# Acyl carrier protein and an 86-residue minibinder: a design run, step by step

The target was a bacterial acyl carrier protein.

Target sequence: MQQNAIEATLIRILEEVAGVDRAAISRDRRLREELGVDSLSLVDVAVAAEDALGLALPDEELERARTVGDVIDFIRRATASAEIVSPRPS

Starting binder sequence: PEEIYRRLLNILLEDLVLTDDQRNEIVDMIMSAFGSKEEVIRQAREMAKRVMEEVEKRLDDKEKIEKVELQLMKFMRRVKRRVKSQ

Every structure and every binding effect described here is a computational prediction; nothing was measured at the bench.

## Step 1: R45N/M73Y

We began with two mutations in the binder. R45, on helix 3, formed a salt bridge with the target's D44. M73, on helix 4, lay against S39, V43 and E63 of the target. Predicted binding verdict, R45N/M73Y in the binder: worsened. The model could no longer place the binder reliably, so there were no new contacts to read. Asparagine carries no charge to pair with D44, which may have contributed, but the two mutations were not separated. The parent sequence stayed as it was.

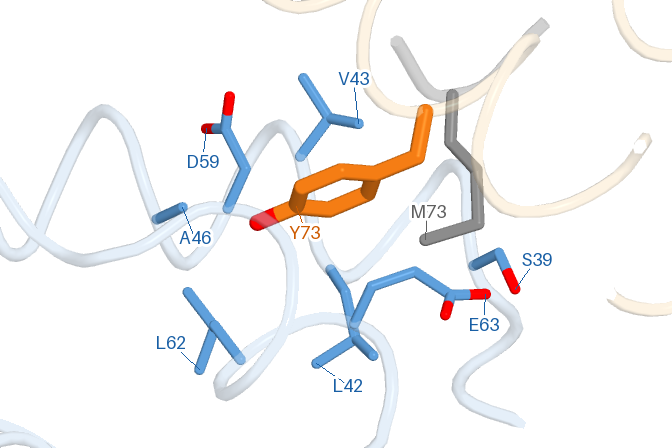
Close-up of M73Y, with the old side chain in gray, the new one in orange and target residues including S39, V43 and E63 in blue. In every panel, a dashed line is a polar contact in that particular model; the text goes by what most predictions agree on, which may be fewer bonds.

## Step 2: M73P

Next came M73 alone, still resting on S39, V43 and E63 in the parent sequence. In this binder, M73P was predicted to reduce binding. Again the modelled complex had no dependable arrangement. Proline fits poorly inside a helix, so the mutation may have disturbed helix 4 itself as well as removing the methionine. The parent sequence was kept.

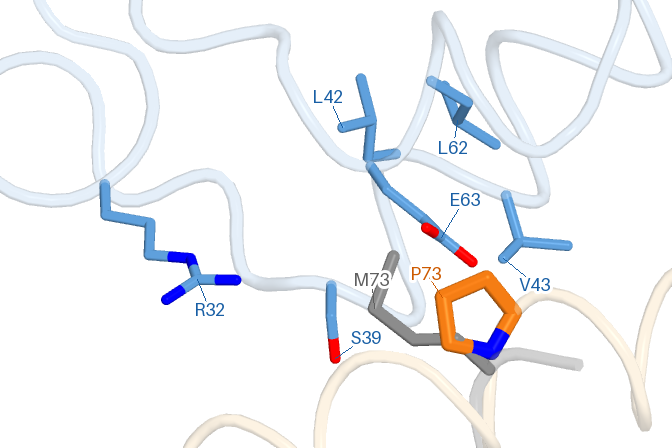
Close-up of M73P, with target residues including S39, V43 and E63.

## Step 3: L70F/R77G

Both mutations sat on helix 4. L70 leaned on the target's E63. R77 did more: it formed salt bridges with E50 and D59, hydrogen-bonded to the backbone of L57, and lay along D59. Seemingly, the L70F/R77G variant's predicted affinity for the target was lower than that of the parent sequence. No trustworthy pose came out. Glycine has no side chain to replace arginine's charge, a likely part of the problem, though the pair leaves the shares unknown. The parent sequence stood.

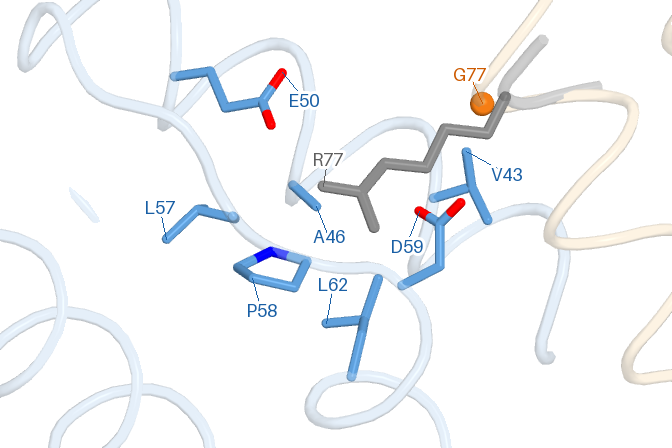
Close-up of R77G, with target residues including E50, L57 and D59.

## Step 4: E66A

E66, also on helix 4, had no lasting contact with the target. Predicted binding verdict, E66A in the binder: improved. A66 made no lasting contact either; the one recorded gain was K80 settling against D44. The contacts hardly explain the result. One possibility is that losing a negative charge helped a binder that faces so many acidic residues. E66A was carried forward into the parent sequence.

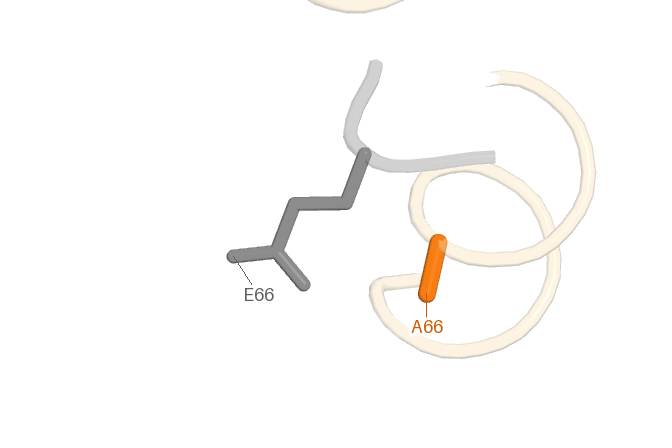
Close-up of E66A, where no target residue is close enough to be drawn.

## Step 5: K49L/K74E

K49, on helix 3, grazed the target's D38 and L40. K74, on helix 4, held a salt bridge with E60. In this binder, K49L/K74E was predicted to reduce binding. L49 did gain a firmer contact with L40, but A48 lost its own contact there, and E74 was left with only a slight touch on D59. Swapping a positive charge for a negative one beside acidic residues is the plainest suspect, although the two mutations were tried only together. The parent sequence did not change.

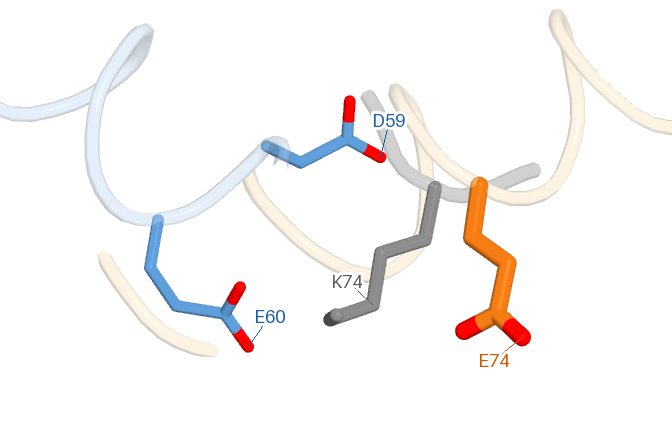
Close-up of K74E, with target residues D59 and E60.

## Step 6: E69Y

E69, on helix 4, had a mixed position: a salt bridge with the target's R32 and a hydrogen bond to S39, but also an uncomfortable closeness to E63, another negative charge. Seemingly, the E69Y variant's predicted affinity was far lower than that of the parent sequence. The model gave no reliable placement. Tyrosine has no negative charge to offer R32, and that loss may have outweighed any relief near E63. The parent sequence was retained.

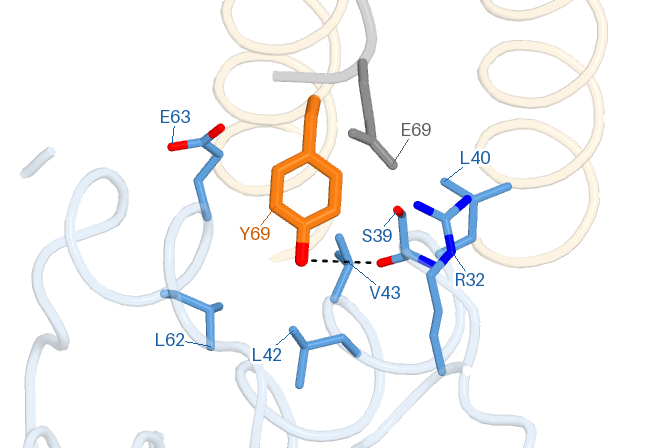
Close-up of E69Y, with target residues including R32, S39 and E63.

## Step 7: R77H/R81Y

Here two arginines on helix 4 changed together. R77 bridged E50 and D59 and hydrogen-bonded to the backbone of L57; R81 formed salt bridges with E50 and D51. Predicted binding verdict, R77H/R81Y in the binder: much worsened. H77 kept hydrogen bonds to E50 and D59, but Y81 found no lasting partner, and L70 lost its contact with D59. Arginine is reliably positive, whereas histidine is often neutral and tyrosine normally is, so weaker charge pairing is a fair inference for the pair. The parent sequence remained.

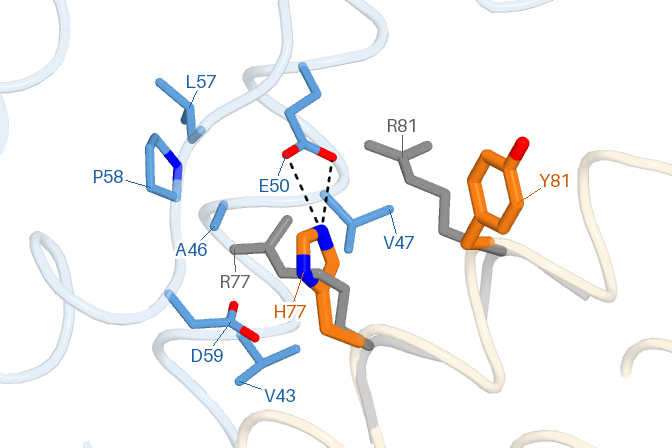
Close-up of R77H and R81Y, with target residues including E50, L57 and D59.

## Step 8: L72N

L72, on helix 4, made only a glancing contact with the target's L40. In this binder, L72N was predicted to leave binding about the same. N72 touched L40 just as lightly, while nearby M76 picked up a contact with L40. A side chain that contributes little can probably be exchanged at little cost. The mutation was not carried forward.

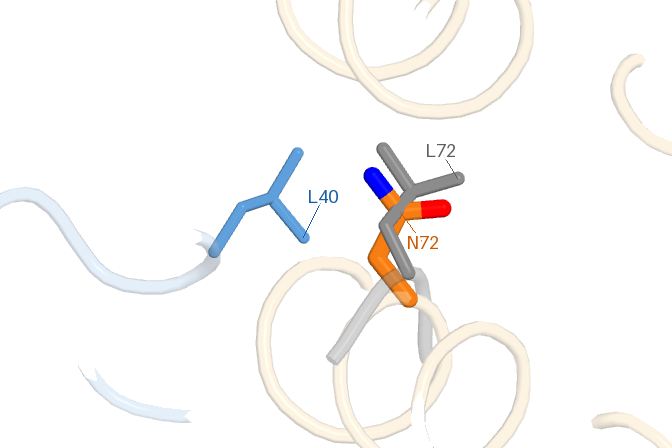
Close-up of L72N, with target residue L40.

## Step 9: M76H

M76, one helical turn beyond L72, rested on the target's V43. Seemingly, the M76H variant's predicted affinity was higher than that of the parent sequence. H76 kept V43, added L40, and formed a hydrogen bond to D44. R45 also gained a salt bridge with D38 and a contact with L40. Histidine can offer both a flat ring for hydrophobic neighbors and polar atoms for an acid, which may be why it suited this mixed spot. M76H joined E66A in the parent sequence.

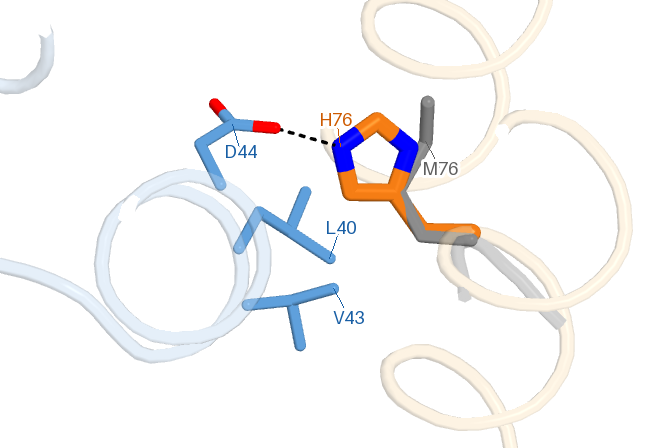
Close-up of M76H, with target residues L40, V43 and D44.

## Step 10: L70F

This step tested L70F by itself. In the parent sequence, L70 now lay against the target's D59 and E60. Predicted binding verdict, L70F in the binder: worsened. F70 kept both contacts and added E63, and R77 gained V43, yet K74 lost its salt bridge with E60. The larger ring may have cost more through that neighbor than it earned directly. The parent sequence was unchanged.

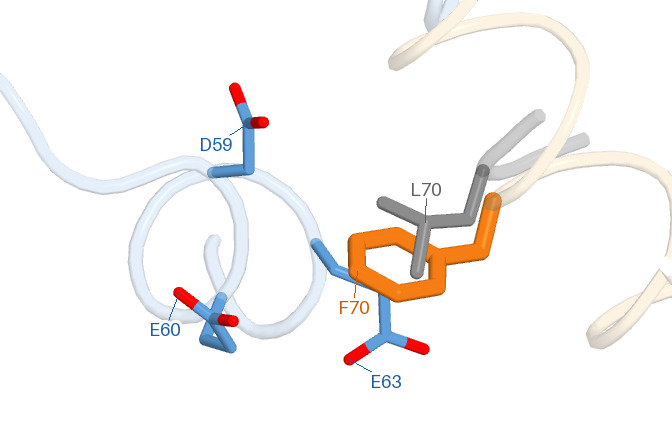
Close-up of L70F, with target residues D59, E60 and E63.

## Step 11: L70V

The same leucine, with the same contacts to D59 and E60, was then replaced by something smaller. In this binder, L70V was predicted to reduce binding. V70 reached E63 but not D59 or E60, and K74 again lost its salt bridge with E60. Either change of size went with the loss of that bridge, so leucine's bulk may be what this spot tolerates. L70 stayed.

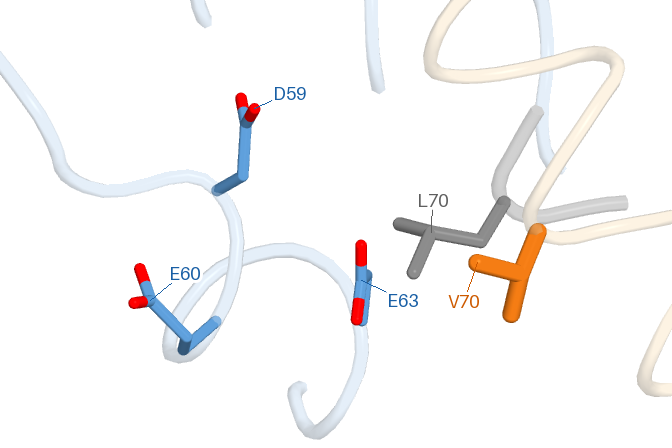
Close-up of L70V, with target residues D59, E60 and E63.

## Step 12: M73R

M73 now touched five target residues: S39, V43, D59, L62 and E63. Seemingly, the M73R variant's predicted affinity was far lower than that of the parent sequence. R73 kept S39, V43 and E63 but lost D59 and L62, and L70 let go of D59 and E60. Despite the acids nearby, no salt bridge appeared; a charged side chain may simply sit poorly beside V43 and L62. The parent sequence held.

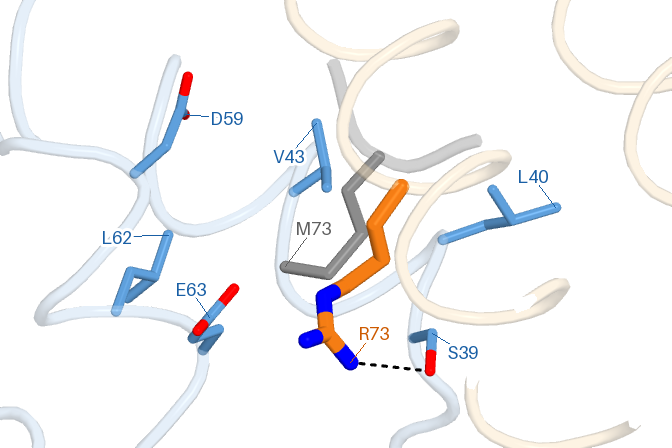
Close-up of M73R, with target residues including V43, D59, L62 and E63.

## Step 13: R77E

R77 still had its salt bridges with E50 and D59 and its hydrogen bond to the backbone of L57. Predicted binding verdict, R77E in the binder: much worsened. E77 placed a negative charge close to E50 and D59, so repulsion in place of attraction is the natural reading. R77 was kept.

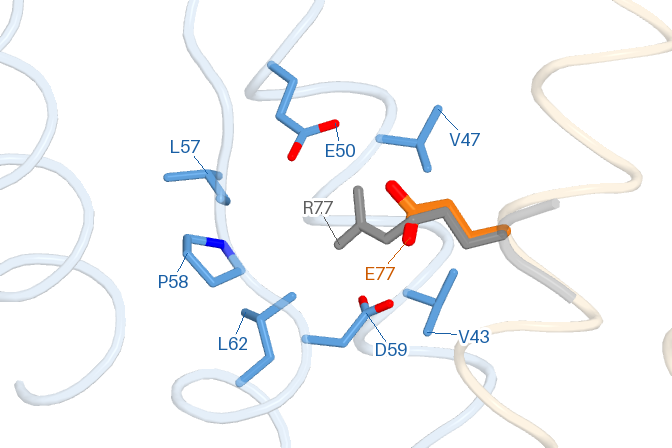
Close-up of R77E, with target residues including E50, L57 and D59.

## Step 14: M73L

Back to M73 and its five contacts, this time with a close hydrophobic relative. In this binder, M73L was predicted to reduce binding greatly. L73 kept S39, V43 and E63 but, like R73, lost D59 and L62. Leucine is shorter and branched, and may not fill the space that methionine does. The parent sequence stayed.

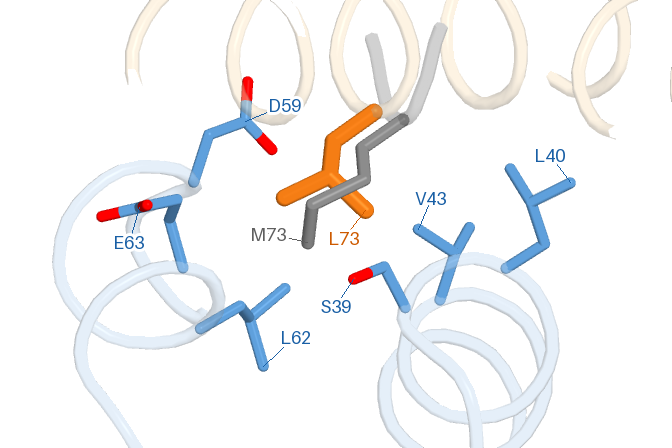
Close-up of M73L, with target residues including V43, D59, L62 and E63.

## Step 15: A66Q/K80E

A66 only brushed the target's E63. K80, further along helix 4, formed a salt bridge with D44 and lay against D44 and V47. Seemingly, the A66Q/K80E variant's predicted affinity was far lower than that of the parent sequence. Q66 still only brushed E63. E80 stayed near D44 and V47, but now with like charges facing each other, the likelier cause, though the pair was not split. Neither mutation was adopted.

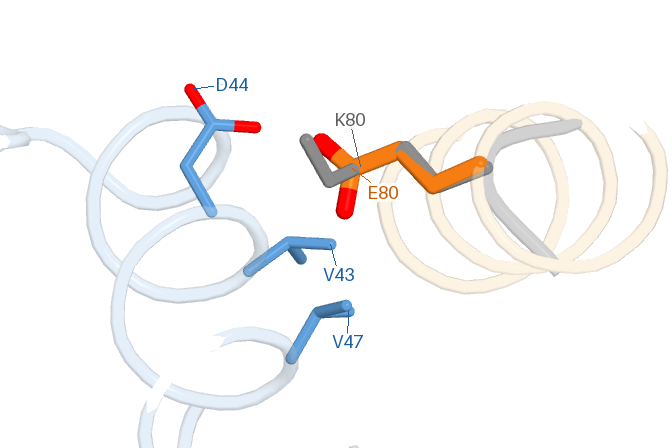
Close-up of K80E, with target residues V43, D44 and V47.

## Step 16: A44S/K80L

A44, on helix 3, had no lasting target contact; K80 had its salt bridge with D44 and its contact with V47. Predicted binding verdict, A44S/K80L in the binder: improved. S44 still touched nothing lasting. L80 gave up the salt bridge but lay against V43, D44 and V47, and K84 gained V47, while R45 lost its links to D38 and S41. Better hydrophobic contact with the two valines may have paid for the lost charge pair, though A44S was never tested apart. Both mutations entered the parent sequence.

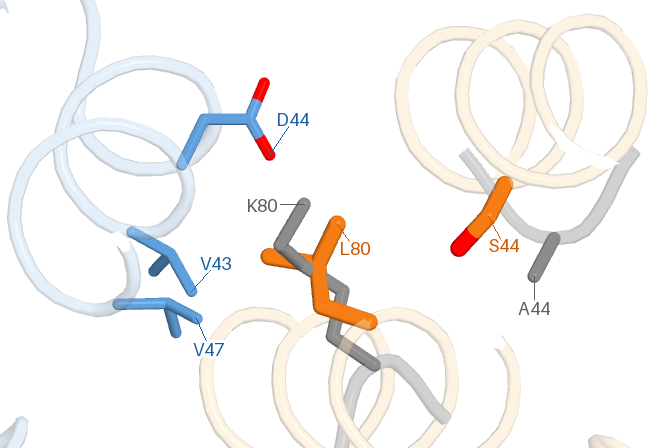
Close-up of A44S and K80L, with target residues V43, D44 and V47.

## Step 17: V17S

V17 sat in a loop with no lasting contact with the target. In this binder, V17S was predicted to leave binding about the same. S17 made no lasting contact either, which fits a position away from the interface. V17 was kept.

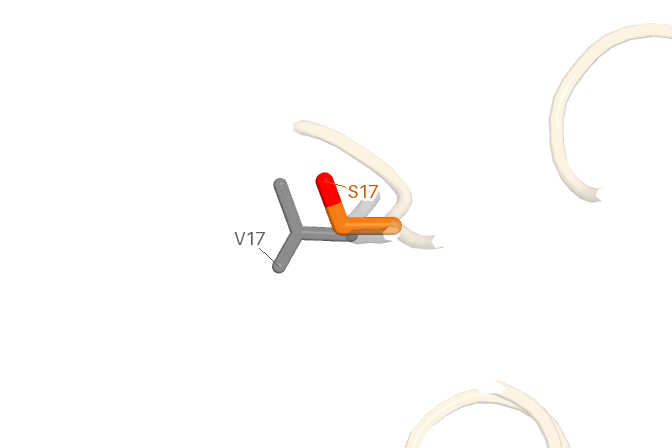
Close-up of V17S, where no target residue is close enough to be drawn.

## The design that came out

The best design overall carried A44S, E66A, M76H and K80L, and its predicted binding was far better than that of the starting sequence.

Final binder sequence: PEEIYRRLLNILLEDLVLTDDQRNEIVDMIMSAFGSKEEVIRQSREMAKRVMEEVEKRLDDKEKIAKVELQLMKFHRRVLRRVKSQ

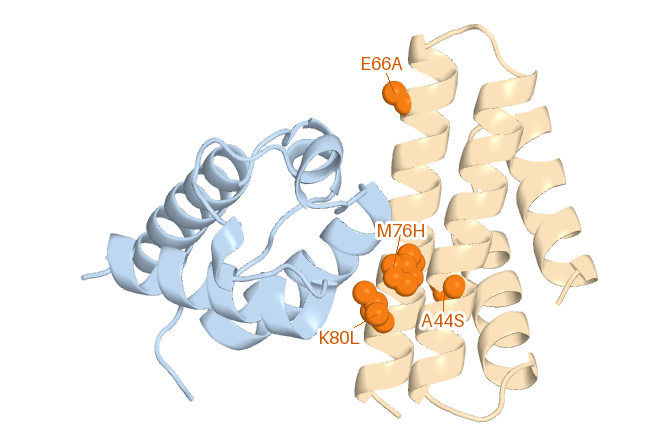
The whole final complex, with the target in pale blue, the binder in pale orange and the changed side chains as orange spheres.

## What this target wants from a binder

The predictions favor a binder that answers acidity with positive charge, and helix 4 carries most of that work. R77 is the clearest case: glutamate there was predicted to be far worse, and glycine and histidine also did poorly, though each alongside another mutation. R81 and K84 pair with acids too, but R81 changed only in company and K84 was never tested. K74, which reaches E60, looks worth keeping positive, with the same doubt.

Between the charges, the surface wants well-fitted hydrophobic side chains. At position 73 the predictions favor methionine over leucine, arginine and proline, and tyrosine failed there in a pair. At position 70 they favor leucine over both phenylalanine and valine. Position 76 suits histidine, which meets L40, V43 and D44 together. Position 80 accepted leucine against V43 and V47, with A44S alongside, so not every lysine near an acid has to stay.

What to avoid, above all, is a new negative charge facing E50, D59 or D44. E69 is the exception that teaches caution: it sits near E63, yet replacing it with tyrosine was predicted to be far worse, perhaps because it also serves R32 and S39. Away from the contacts, as at positions 17 and 72, the predictions suggest there is freedom to change, but little to gain.